The site on this ABM domain-containing protein from Novispirillum itersonii posed a mixed chemical problem. Its helices and loops presented aromatic, methionine, alanine and proline side chains among charged and polar groups, so an antibody Fv had to cover nonpolar surface without stranding hydrogen-bond partners. All structures and outcomes described here were computed, and none was measured.

Target sequence: MDPVAHAVELSTFRARAGVSPAEIETAYTRIRQEYMPRQPGVIRHDWFCRADGVWVDLLVADSLAAAHQACAGWFDHPATQALMALMEPGSPQMGFWVPGPMPEFLTGG

Starting Fv: VH: QVQLVQSGAEVKKPGSSVKVSCKASGYTFTDYFIHWVRQAPGQGLEWMGWIFPGTGYTQYNEKFKGRVTITADKSTSTAYMELSSLRSEDTAVYYCARIPNLSFYWGQGTTVTVSS VL: DIQMTQSPSSLSASVGDRVTITCKASQNGSSAVAWYQQKPGKAPKSLISSISNRASGVPSRFSGSGSGTDFTLTISSLQPEDFATYFCQQFGLLTTTFGQGTKVEIK

Numbering is sequential along each chain and follows no antibody scheme. Binder residues are marked VH or VL, and unmarked residues belong to the target.

## Design 1: VH 52 and VL 91

With VH F52I and VL F91I, the Fv was expected to be a much weaker binder than the start. VH F52 in CDR-H2 had rested on helical Q81, A82 and A85, and VL F91 in CDR-L3 on F75. Branched isoleucines may cover these surfaces less well than flat rings, but no reliable pose emerged to show this.

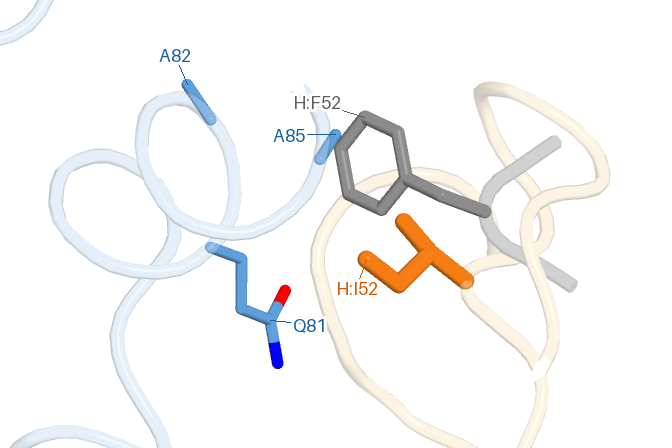
VH F52I beside Q81, A82 and A85, with the old side chain in gray, the new one in orange and target residues in blue. In every panel, a dashed line is a polar contact in that particular model; a bond that most other predictions lack is treated as absent in the text.

## Design 2: VH 99 and VL 53

VH I99L and VL N53S had an essentially neutral predicted effect. The CDR-H3 leucine reached F75, but neighboring VH P100 lost that contact, suggesting an even trade. In CDR-L2, VL N53 had only grazed Q69, and serine found no steady partner.

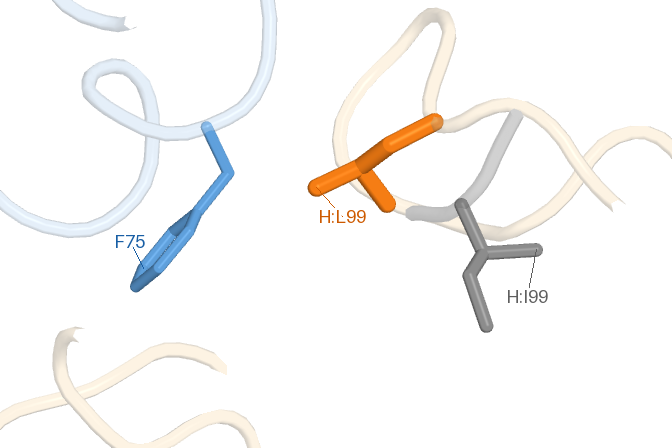
VH I99L beside F75.

## Design 3: VH 32 and VH 57

The predicted effect of VH Y32V with VH Y57L was strongly negative. VH Y32 in CDR-H1 had contacted P78 and Q81, and VH Y57 in CDR-H2 had lain against loop residues R16 and V19. Both substitutions removed a ring and a hydroxyl, and without a dependable pose their effects could not be separated.

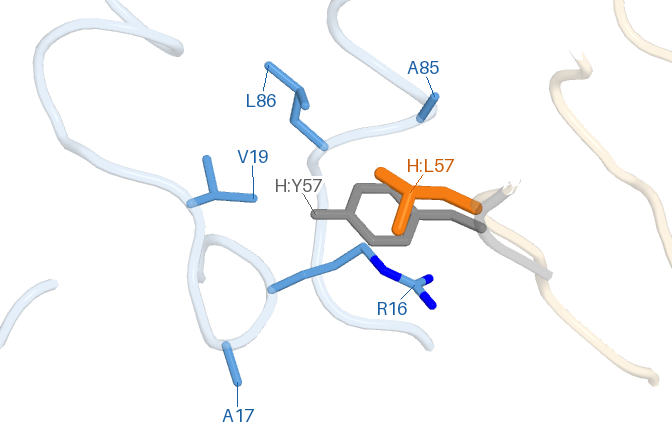
VH Y57L with R16, V19, A85 and L86.

## Design 4: VH 33 and VH 101

VH F33A plus VH N101R gave what was expected to be a weaker binder. In CDR-H1, alanine kept the backbone hydrogen bond to Q81 but lost the ring's packing against Q81, M84 and A85. The CDR-H3 arginine added G73 to the existing D76 contact without forming a salt bridge. VH P100 and VL A32 also left F75, and gains elsewhere apparently did not compensate.

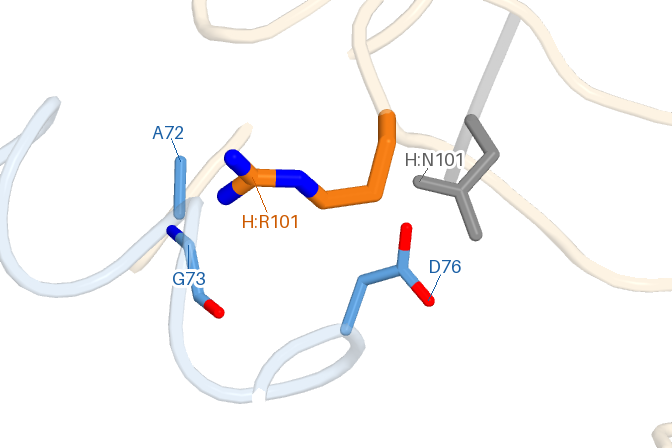
VH N101R near A72, G73 and D76, with the old binder overlaid on the new pose.

## Design 5: VH 99 and VL 92

VH I99V and VL G92E had a positive predicted effect, and both were carried forward. Valine packed against F75, where isoleucine had made no steady contact, and VL S31 in CDR-L1 gained a hydrogen bond to H68. The CDR-L3 glutamate, like the glycine, only brushed F75. The loops may have settled better, but neither substitution could be credited alone.

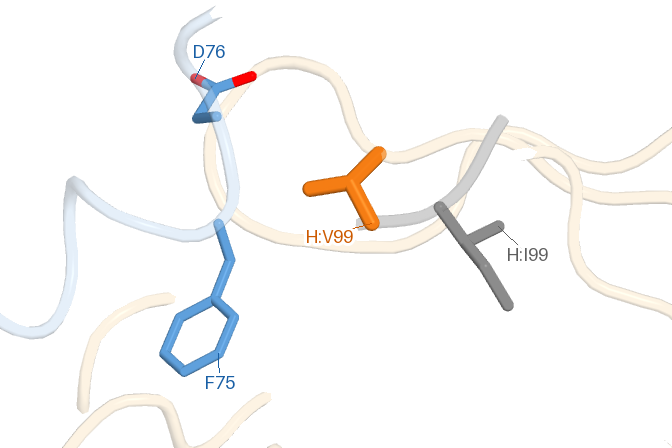
VH I99V beside F75 and D76.

## Design 6: VH 59 and VL 93

Adding VH Q59R and VL L93V gave what was expected to be a far weaker binder than design 5, the best design so far. VH Q59 in CDR-H2 had met P89, and VL L93 in CDR-L3 had covered P92 and the strand residue M94. No trustworthy pose remained. Added charge near the proline or reduced nonpolar reach could have been responsible.

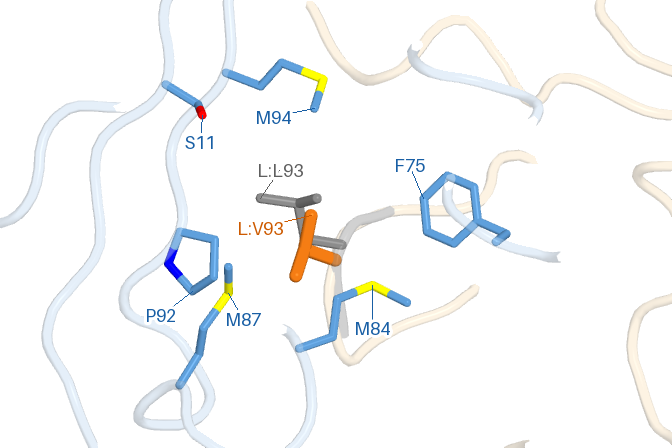
VL L93V among F75, M84, M87, P92 and M94.

## Design 7: VH 33 and VL 91

For VH F33W with VL F91I, the predicted effect was negative. Tryptophan preserved the contacts with Q81, M84 and A85 and added a hydrogen bond to the Q81 backbone, while isoleucine still touched F75. However, VH F52 lost Q81. The larger ring may have crowded its neighbor, although VL F91I had now appeared in two unfavorable designs.

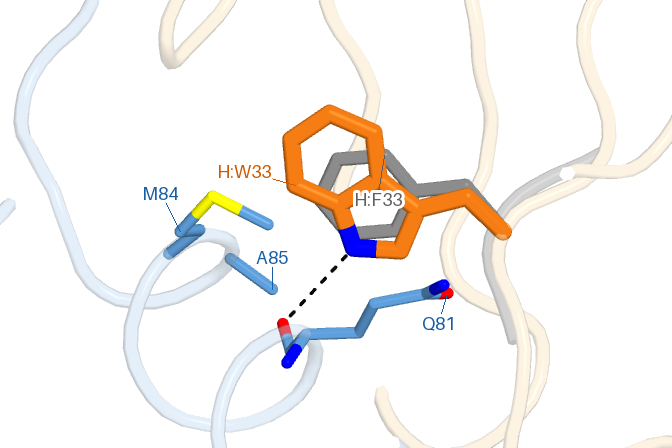
VH F33W against Q81, M84 and A85.

## Design 8: VH 101 and VL 93

The Fv carrying VH N101H and VL L93S was expected to be a weaker binder. Histidine hydrogen-bonded to D76 through its side chain, replacing a backbone bond. Serine bonded to the backbones of G90 and P92 but gave up leucine's packing on P92 and M94, and the bond from VL S31 to H68 disappeared. Polar contacts seemingly made a poor replacement for nonpolar coverage.

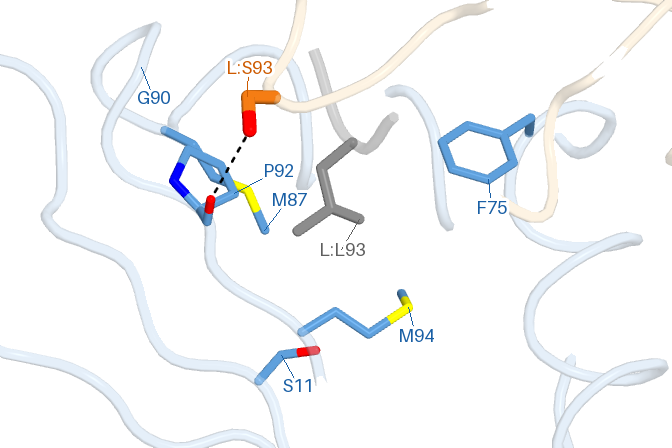
VL L93S near G90, P92 and M94.

## Design 9: VH 33 and VL 31

VH F33Y together with VL S31R had a large negative predicted effect. No credible pose was obtained, leaving the cause uncertain. Tyrosine added a hydroxyl where phenylalanine had met Q81, M84 and A85, and arginine put a long, charged side chain where a small serine had bonded to H68.

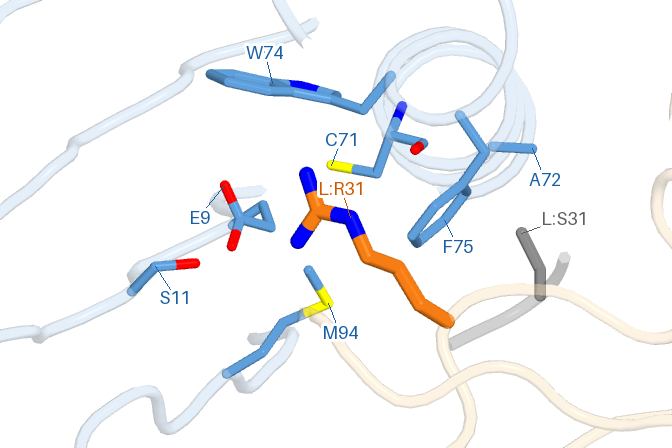
VL S31R near E9, C71, W74, F75 and M94, with the variant overlaid on the earlier design's pose.

## Design 10: VH 32 and VL 94

VH Y32R and VL L94F were expected to yield a weaker binder. Arginine formed a salt bridge with D76 and kept P78 but lost Q81. In CDR-L3, phenylalanine touched M84, M87 and P92, as leucine had. VH F33 lost A85 and VL S31 lost its bond to H68, so the new ion pair may have come at the expense of fit elsewhere.

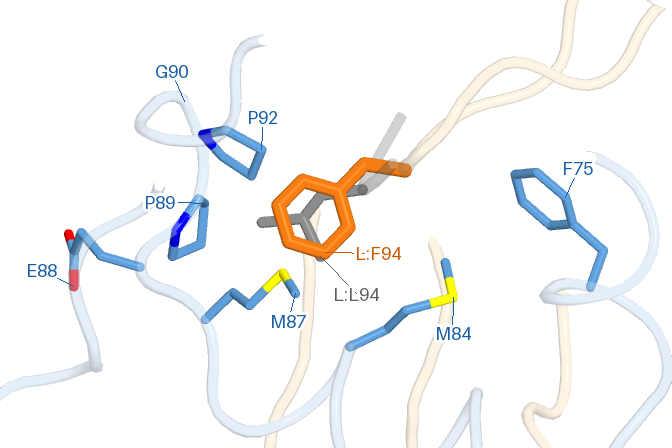
VL L94F against M84, M87 and P92.

## Design 11: VH 33 and VL 31

With VH F33M and VL S31N, the Fv was expected to be a stronger binder, and it replaced design 5 as the best design so far. Methionine retained the backbone bond to Q81 and the packing on M84 and A85, while VH W50 gained A85. Asparagine stayed against H68 without serine's hydrogen bond. A flexible nonpolar side chain may suit this helix better than alanine or a rigid ring, though its contribution was not isolated.

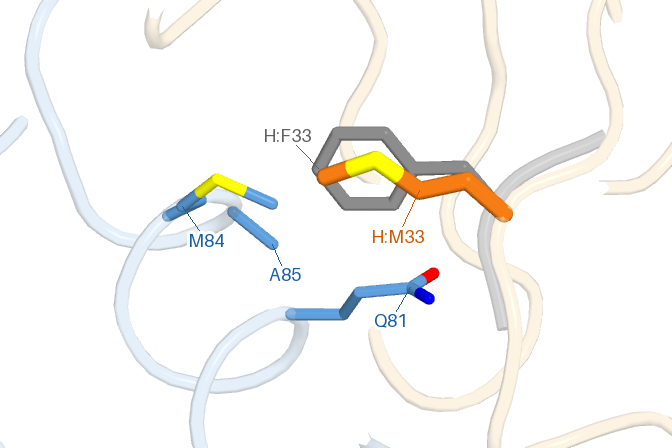
VH F33M against Q81, M84 and A85.

## Design 12: VH 31 and VH 58

VH D31E and VH T58D left predicted binding about unchanged. The longer CDR-H1 glutamate kept P78 and reached R30 to form a salt bridge, which perhaps repaid little more than the cost of shedding water. In CDR-H2, the bond to R16 came from the binder's backbone and survived the change of side chain.

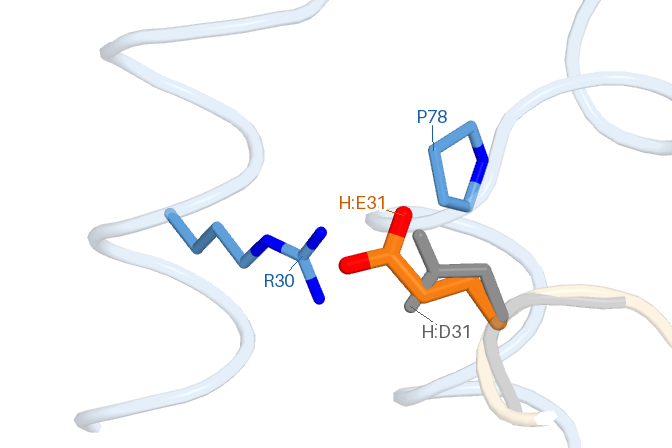
VH D31E beside R30 and P78.

## Design 13: VH 99 and VH 102

The predicted effect of VH V99A and VH L102G, both in CDR-H3, was negative. Valine had been resting on D76 in design 11, whereas alanine merely grazed Q81. Glycine kept the backbone bond to D76 but lost leucine's packing on A72, G73 and D76. VH R98 also lost its salt bridge to D76, so trimming both side chains may have loosened the loop.

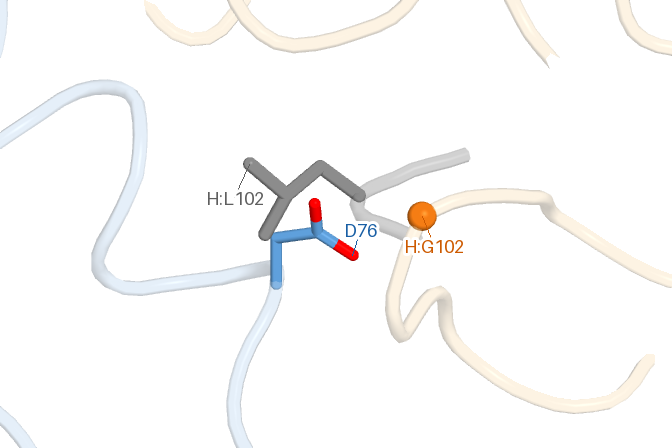
VH L102G beside D76, with the old binder overlaid on the new pose.

## Design 14: VH 102 and VL 94

Pairing VH L102G with VL L94Y had a roughly neutral predicted effect. The leucine packing in CDR-H3 and the VH R98 salt bridge were again lost. Tyrosine kept P92 but exchanged M84 and M87 for G90, and VL S30 gained F75. This pointed to VH V99A as the likelier liability in design 13, unless tyrosine offset a cost here.

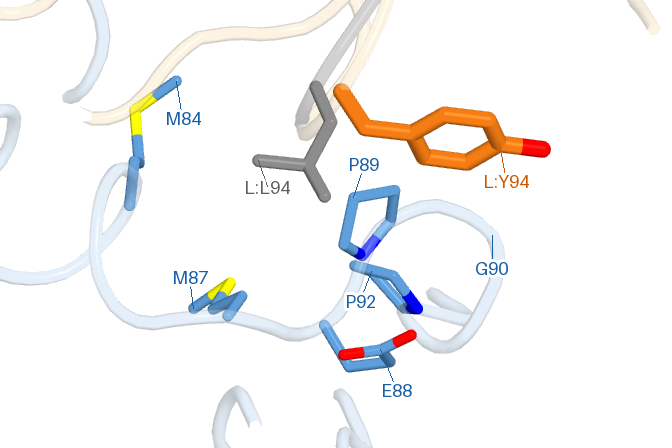
VL L94Y near M84, M87, G90 and P92.

## Design 15: VH 102 and VL 91

VH L102R with VL F91H was expected to bind about as well as design 11. Arginine kept A72, G73 and the backbone bond to D76, adding hydrogen bonds to Q69. Histidine preserved the ring contact with F75. VH 102 thus appeared tolerant, perhaps because every residue tried there supplied the same backbone bond.

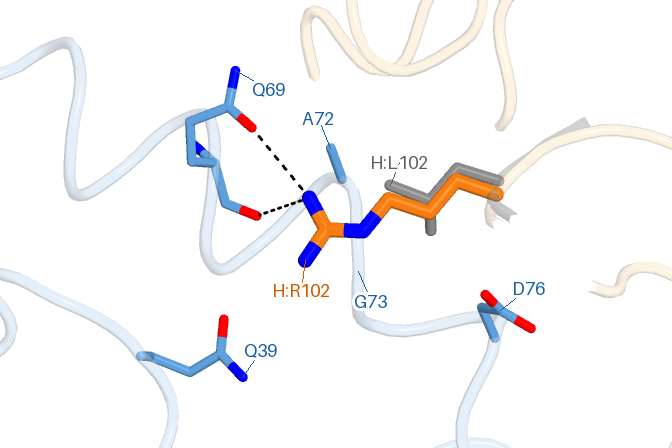
VH L102R near Q69, A72, G73 and D76.

## Design 16: VH 57 and VH 100

VH Y57H and VH P100L had a positive predicted effect, making this the best design so far. Tyrosine had been touching R16 and L86; the smaller histidine kept R16 and hydrogen-bonded to the A85 backbone. Leucine, like proline, scarcely reached D76, while VL S30 gained F75 and VH L102 lost A72. The new bond was a plausible cause, as was freeing the CDR-H3 backbone from proline.

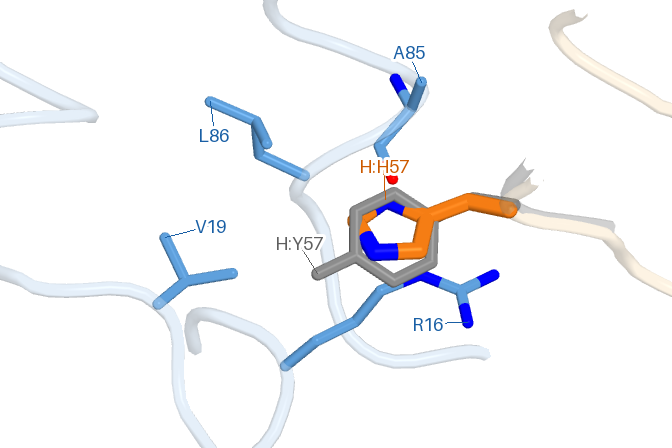
VH Y57H near R16, V19, A85 and L86.

## Design 17: VH 32 and VL 32

Introducing VH Y32L and VL A32S made little predicted difference relative to design 16. Leucine kept P78 and exchanged H77 for Q81, and the CDR-L1 serine matched alanine's contacts with A72 and F75. The VH R98 salt bridge and the contact between VH L102 and G73 were lost at no evident cost. A ring therefore seemed dispensable at VH 32.

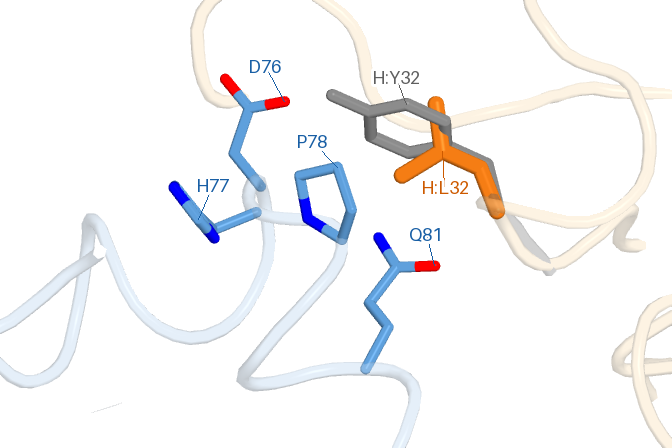
VH Y32L near H77, P78 and Q81.

## Design 18: VH 59 and VL 29

VH Q59R combined with VL G29F was expected to be a much weaker binder. Arginine still touched P89. In CDR-L1, glycine had only skimmed H68 and F96, whereas phenylalanine packed against M94. VL L93 lost M94, and VL S30 lost both F75 and its backbone bond to H68. The ring may have displaced its neighbors, but VH Q59R, shared with design 6, was also suspect.

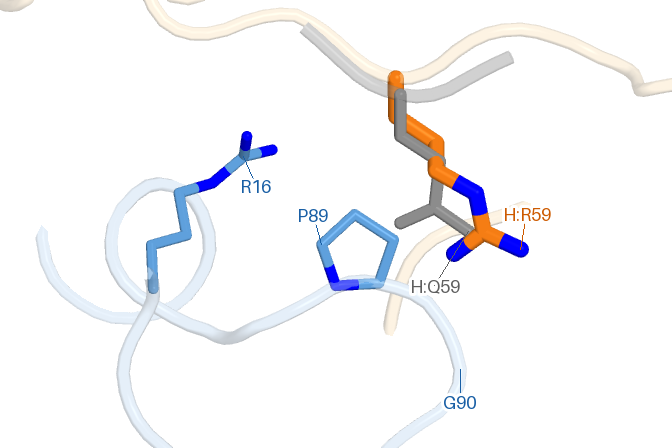
VH Q59R near R16, P89 and G90.

## What the predictions favored

Design 16 was the best overall and was expected to be a far stronger binder than the start, with a confidently modelled interface. It carried VH F33M, VH Y57H, VH I99V, VH P100L, VL S31N and VL G92E.

Final Fv: VH: QVQLVQSGAEVKKPGSSVKVSCKASGYTFTDYMIHWVRQAPGQGLEWMGWIFPGTGHTQYNEKFKGRVTITADKSTSTAYMELSSLRSEDTAVYYCARVLNLSFYWGQGTTVTVSS VL: DIQMTQSPSSLSASVGDRVTITCKASQNGSNAVAWYQQKPGKAPKSLISSISNRASGVPSRFSGSGSGTDFTLTISSLQPEDFATYFCQQFELLTTTFGQGTKVEIK

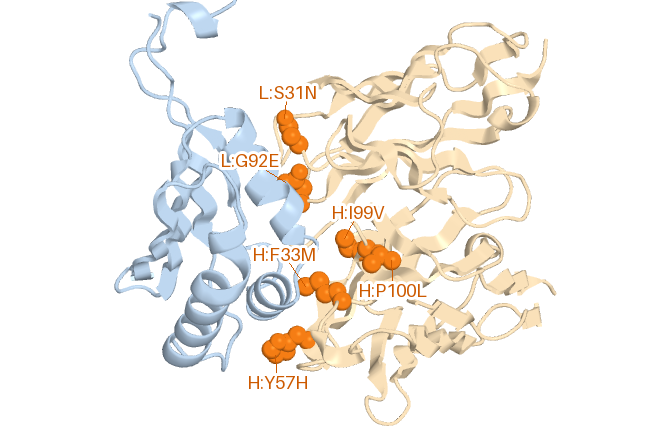
The final complex, with the target in pale blue, the binder in pale orange and side chains that differ from the start as orange spheres.

Because substitutions came in pairs, preferences at single positions remained inferences. Along the helix from Q81 to A85, the predictions favored methionine at VH 33 beside aromatic VH W50 and VH F52, with histidine at VH 57 bonding to the A85 backbone. Around F75, they favored a ring at VL 91 and a small residue at VL 32, with modest polar side chains at VL 30 and VL 31 facing H68. Leucines at VL 93 and VL 94 covered the nonpolar patch of M84, M87, P92 and M94. At D76, the preferred CDR-H3 offered valine at VH 99 and backbone bonds from VH 101 and VH 102.

The predictions argued against arginine at VH 59, alanine or larger rings at VH 33, shorter side chains at VL 93, isoleucine at VL 91, and bulk at VL 29 or VL 31. New salt bridges brought no predicted gain. Overall, they favored well-fitted nonpolar coverage supported by backbone hydrogen bonds.